Side-chain chemistry of a minibinder against a SPASM domain-containing protein

The site considered here, on a SPASM domain-containing protein from an unclassified Anaeromassilibacillus, poses a problem of mixed chemistry. Its largely helical surface sets leucines and aromatic rings beside arginines and acidic residues, so a binder must cover nonpolar surface without stranding charges away from water. The starting minibinder meets it with three strands and nearby loops. All structures and outcomes below are model predictions, and experiments might show different effects on binding.

Target sequence: MVCFRSPADEPRGLHPWSLTSERYAQYLKDAFDLWYQQIKKGARQFHQYFDNLLLILDGQPPQVCAMGGQCSLQYVVEADGSVYPCDFYMLDHYKLGNFLTDTLEQIDRQREQLRFVEQSQYQPEECRQCRWFSLCRGGCRRDRDFFSDGLGKNYLCDAYKSFFEYAYPRLLEVYSRLLYFSR

Starting binder: QLVTDQIDEELGYRLIIEVDELNDDEYDVRLFLEDPNGREYSYTVTVPRSQRRPVTAEFENEDGDIVVVLAIPVEDFGDGELEAYGFIDEIPN

Each candidate is made from, and compared with, the best design so far, called the baseline. Substitutions are always in the binder.

The first candidate carries L70D, replacing a strand 6 leucine that rests against target S176, R177 and Y180. It underperforms the baseline in silico by a wide margin. The aspartate forms a salt bridge with target R177, but the leucine's packing is gone, as are the contact of binder F77 with target R131 and the hydrogen bond from the binder's I88 backbone to target R177. An ion pair seems a poor exchange for covering this stretch of helix.

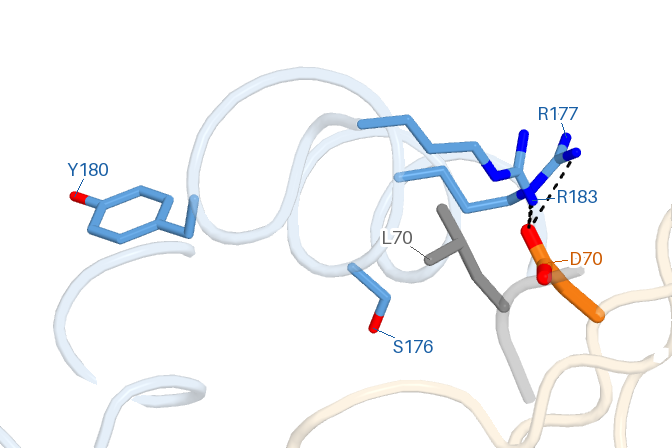
L70D near target S176, R177, Y180 and R183, with the old side chain in gray, the new one in orange and target residues in blue. Only one of the repeated predictions is pictured each time, with dashes for its possible hydrogen bonds; the text goes by what most predictions agree on, which may be fewer bonds.

F77I+F87R+I91L alters a loop phenylalanine touching target R131 and two strand 7 residues: F87, against target L172 and E173, and I91, against target F181. This candidate also underperforms heavily, and no reliable binding pose emerges. Placing a charge against a leucine is a plausible cause, though the three substitutions cannot be separated.

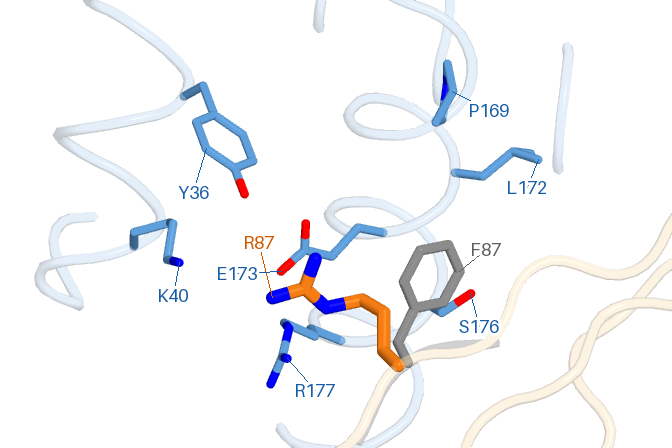
F87R, laid onto the baseline pose, with target Y36, K40, P169, L172, E173, S176 and R177.

V68L enlarges a strand 6 valine that touches target Y180. In silico, the candidate underperforms. Leucine reaches the same ring, while binder I88 loses its backbone hydrogen bond to target R177. The extra bulk may shift the local fit, or the β-branched valine may simply suit the strand better.

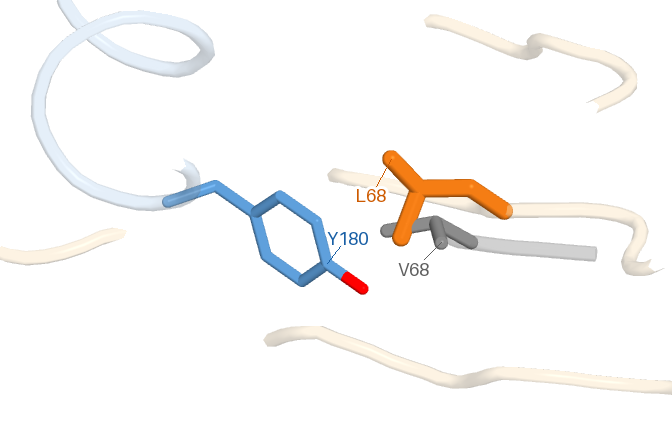
V68L beside target Y180.

L70Y puts an aromatic ring in place of the leucine lying on target S176, R177 and Y180. It outperforms the starting design in silico and becomes the baseline. Tyrosine keeps the same partners, although binder T56 no longer touches target Y180. A broad, flat side chain probably covers the arginine and the neighboring ring more fully than leucine or aspartate can.

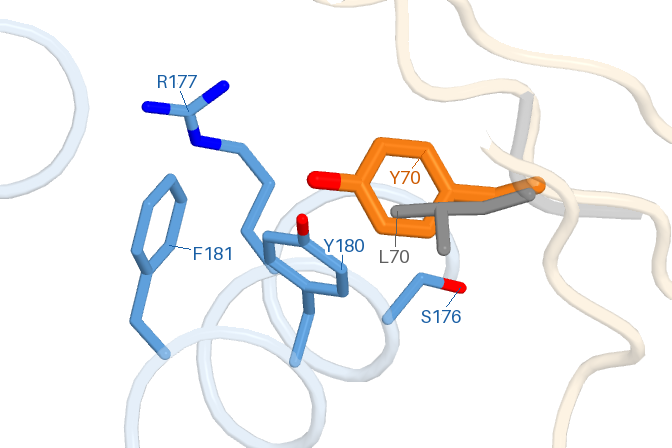
L70Y with target S176, R177, Y180 and F181.

P54K+E58K+Y85R introduces three basic residues. Loop residue P54 sits against target Y175, S176 and L179; E58, on strand 5, packs against and hydrogen-bonds to target Y180 and pairs with target R183; Y85, on strand 7, covers target Y168, P169 and L172. The combination greatly underperforms and cannot be placed on the target with confidence. Added positive charge near an arginine-rich surface may contribute, as may lost packing.

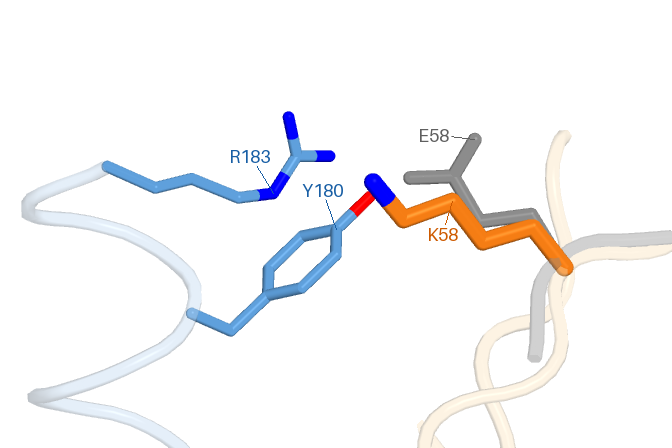
E58K, laid onto the baseline pose, with target Y180 and R183.

Y70F removes the hydroxyl from the tyrosine spanning target S176, R177 and Y180. The result underperforms in silico, so tyrosine stays. Phenylalanine retains target S176 and Y180 but loses R177, suggesting that in this background the hydroxyl helps the ring engage the arginine.

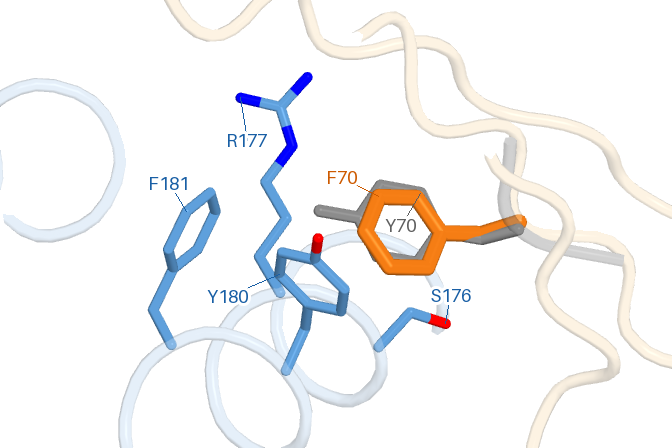
Y70F with target S176, R177, Y180 and F181.

E58R reverses the charge of the glutamate bonded to target Y180 and R183. The candidate performs on a par with the baseline and is not kept. Arginine still lies against target Y180, but the hydrogen bond and salt bridge disappear. Those polar links apparently add little, perhaps because water competes for them.

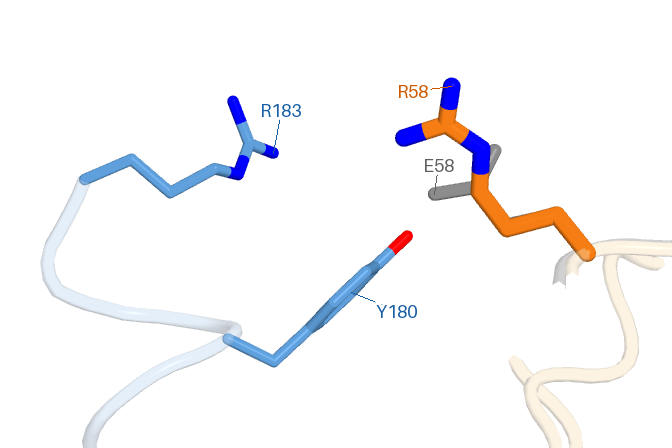
E58R beside target Y180 and R183.

F87Y adds a hydroxyl to the ring that now contacts target P169, L172 and E173. Computed performance is essentially unchanged, and the baseline stands. Tyrosine preserves the packing and hydrogen-bonds to the backbone of target P169, while binder T56 and D76 gain contacts with target Y180 and R131, respectively. The new bond may only repay the cost of taking the hydroxyl out of water.

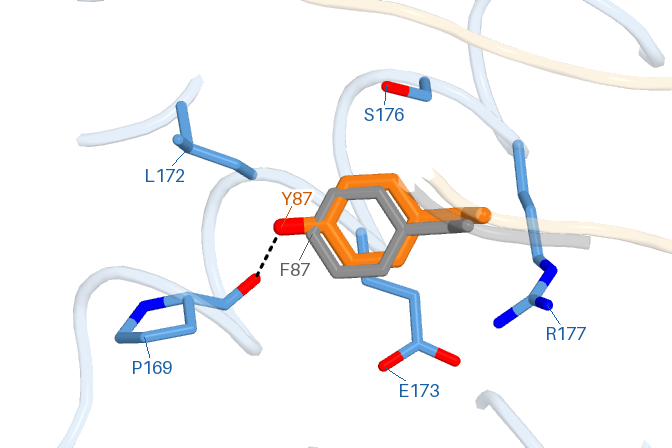
F87Y with target P169, L172, E173, S176 and R177.

E83S shortens and neutralizes a strand 7 glutamate that forms a salt bridge with target R131. This candidate underperforms the baseline. Serine makes no persistent contact with the target, which implies that this ion pair matters more than the one at binder position 58.

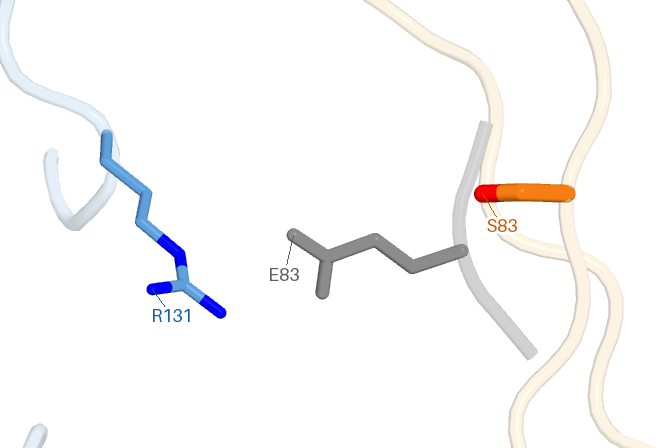
E83S beside target R131.

E34R+Y70F+Y85F reverses a charge on strand 3, where there is no stable target contact, and removes the hydroxyls from Y70, on target S176, R177 and Y180, and Y85, on target Y168, P169 and L172. In silico it underperforms severely. Both rings keep their partners and binder R34 gains none, so the contacts do not explain the loss.

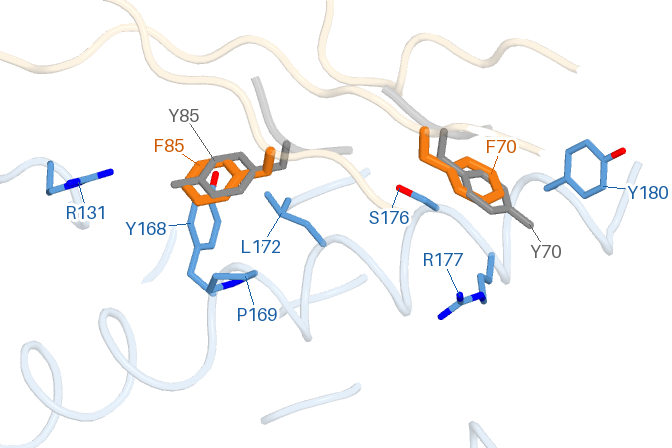
Y85F and Y70F with target R131, Y168, P169, L172, S176, R177 and Y180.

I72A+E83D+F87L shrinks three side chains: I72 on strand 6, touching target L172; E83, paired with target R131; and F87, over target P169, L172 and E173. The candidate underperforms by a large margin. Alanine still meets target L172, but aspartate loses the salt bridge and leucine keeps only target E173. A new hydrogen bond from binder E75 to target Y168 evidently fails to compensate for what looks like a general loss of reach.

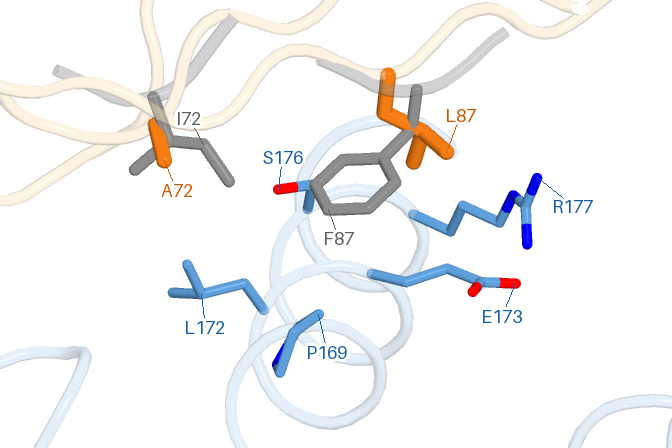
F87L and I72A with target P169, L172, E173, S176 and R177.

I72A is next made alone, trimming the isoleucine beside target L172. It roughly matches the baseline and is not carried forward. The contact survives with only a methyl group, so the preceding loss more likely arises from E83D, F87L or the combination.

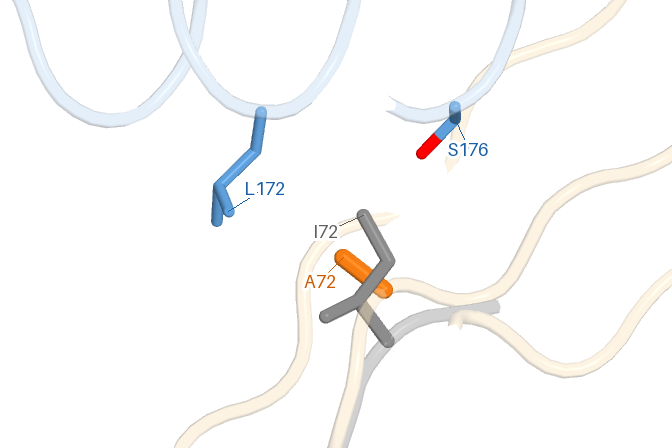
I72A with target L172 and S176.

Y85H places a smaller, more polar ring where tyrosine covers target Y168, P169 and L172. The two designs come out about level, and tyrosine is retained. Histidine holds target Y168 and L172 but not P169, and binder D76 comes into contact with target R131. A smaller aromatic ring appears sufficient here.

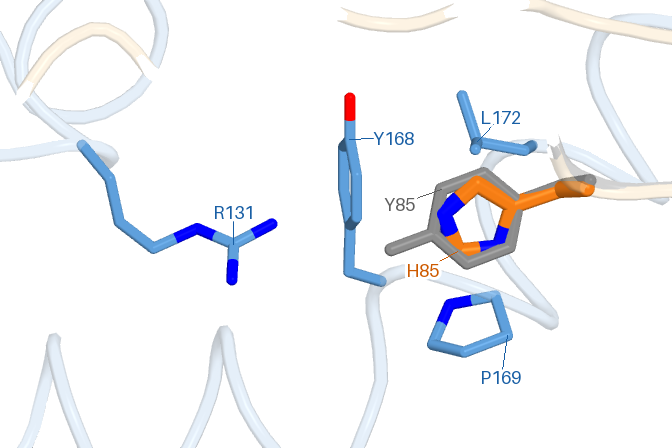
Y85H with target R131, Y168, P169 and L172.

I72M exchanges the branched side chain on target L172 for a longer, flexible one. The candidate outperforms the baseline in silico and replaces it. Methionine touches target Y175 as well as L172. Since truncation to alanine makes little difference, the gain probably comes from reaching surface that isoleucine misses in this background.

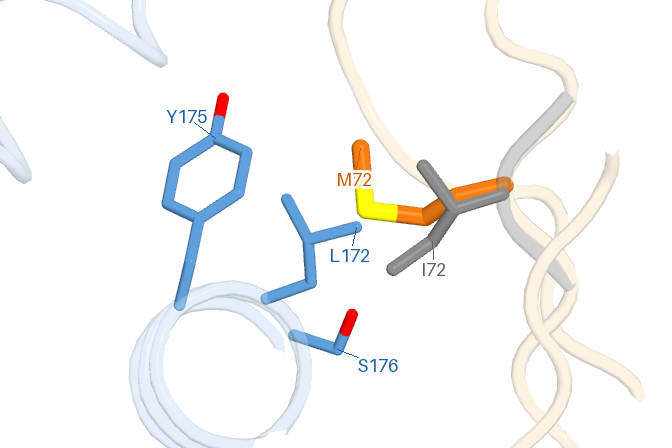
I72M with target L172, Y175 and S176.

V55I+P73L+D76N changes one residue on strand 5 and two on strand 6, none in stable contact with the target. Together they outperform the baseline in silico, and all three are carried forward. Of the new side chains only N76 grazes the target, at R131. Elsewhere, binder R52 gains a hydrogen bond to the backbone of target L57 and packs against target D58, and binder F77 reaches target F133. The benefit may be indirect, with altered strands seating the loops better, but no single substitution can be credited.

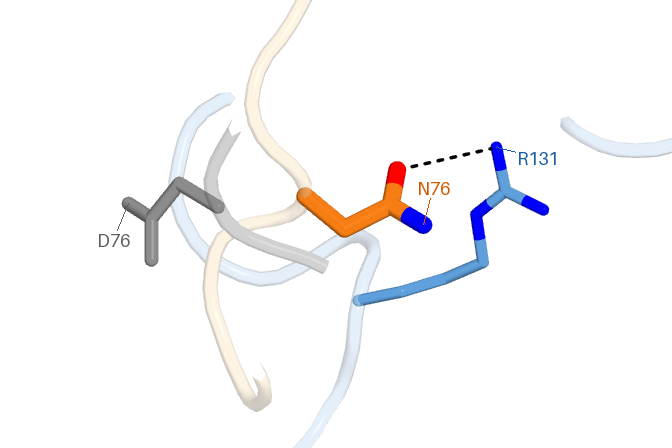
D76N beside target R131.

Y70F is tested again on this baseline, where tyrosine still lies over target S176, R177 and Y180. This time performance is comparable, and the baseline is unchanged. Phenylalanine keeps all those partners, and binder N76 settles against target R131. The hydroxyl seems dispensable when the ring can stay on the arginine without it.

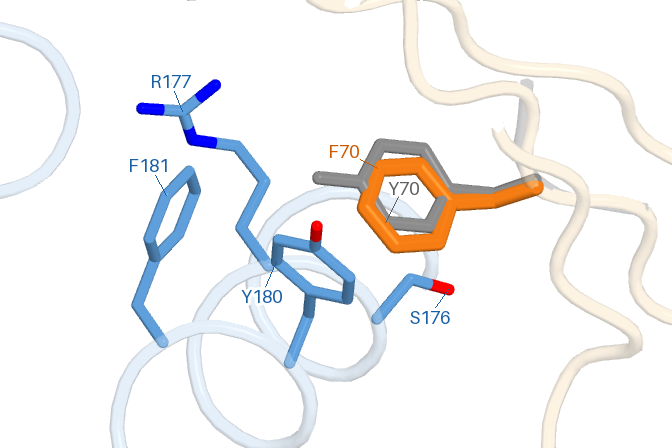
Y70F with target S176, R177, Y180 and F181.

D89S replaces a strand 7 aspartate that lies against target R177 and forms a salt bridge with it. The candidate is about even with the baseline and is set aside. Serine hydrogen-bonds to the same arginine, so a neutral polar partner appears adequate.

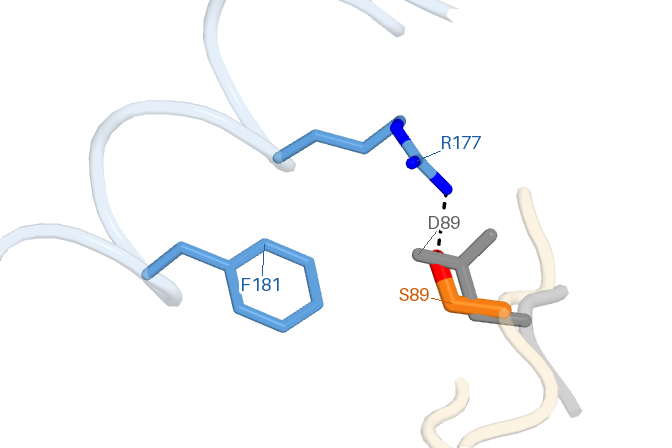
D89S with target R177 and F181.

R52I+P54L+Y85L installs branched aliphatic residues at three positions. Loop residue R52 contacts target L57, D58 and G59; P54 touches target S176 and L179; and Y85 covers target Y168, P169 and L172 while hydrogen-bonding to target R131. The candidate underperforms in silico. Binder I52 loses steady contact, L54 keeps the proline's partners, and L85 retains only target P169. The losses at positions 52 and 85 probably outweigh new contacts from binder T56 and M72 to target Y180 and S176, respectively, though their shares are unknown.

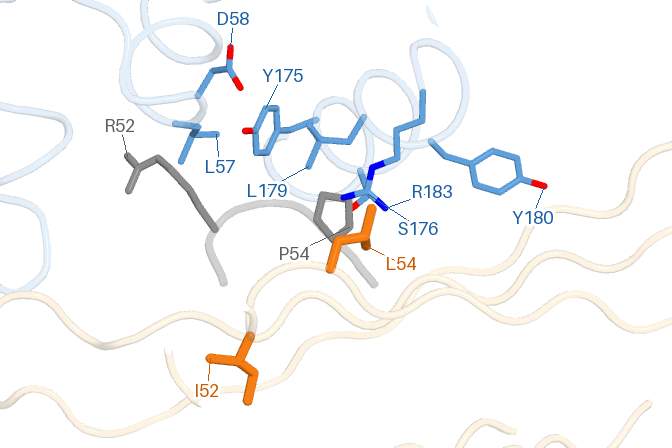
P54L and R52I with target L57, D58, Y175, S176, L179, Y180 and R183.

The best design overall is therefore V55I+L70Y+I72M+P73L+D76N. It far outperforms the starting binder in silico, and its interface is predicted with confidence.

Final binder: QLVTDQIDEELGYRLIIEVDELNDDEYDVRLFLEDPNGREYSYTVTVPRSQRRPITAEFENEDGDIVVVYAMLVENFGDGELEAYGFIDEIPN

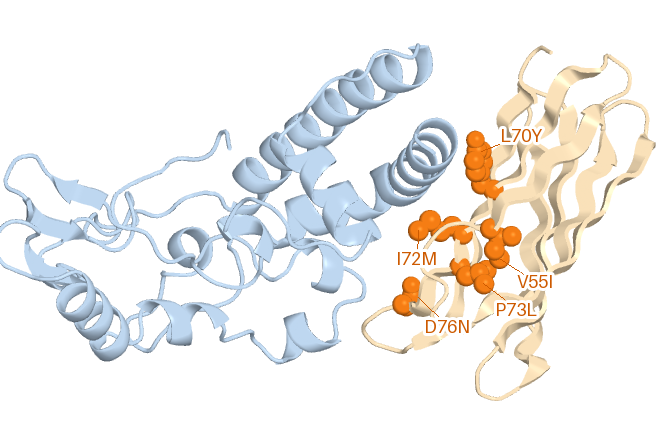
The final complex, with the target in pale blue, the binder in pale orange and side chains that differ from the start as orange spheres.

The predictions favor a binder that lays broad, mostly nonpolar side chains along the target's helical surface from Y168 to F181. Binder position 70 does best with an aromatic ring over target S176, R177 and Y180, tyrosine being more dependable than phenylalanine, and position 72 with a methionine that reaches target L172 and Y175. Binder positions 85 and 87 extend this cover around target L172 and tolerate histidine and tyrosine, respectively, while valine is preferred to leucine at 68. Around these, binder R52, R53 and P54 meet target residues 57 to 59 and L179, and binder F77 meets target R131 and F133, in an arrangement that the set I55, L73 and N76 may support.

Among the charged contacts, the predictions most clearly favor a glutamate at binder position 83, paired with target R131, whereas the salt bridges from positions 58 and 89 can each be given up at little computed cost. They argue against aspartate at 70 and against shortening the side chain at 83. Less certainly, because the evidence comes from combined substitutions, they also argue against losing the arginine at 52 and against exchanging the rings at 85 and 87 for arginine or leucine.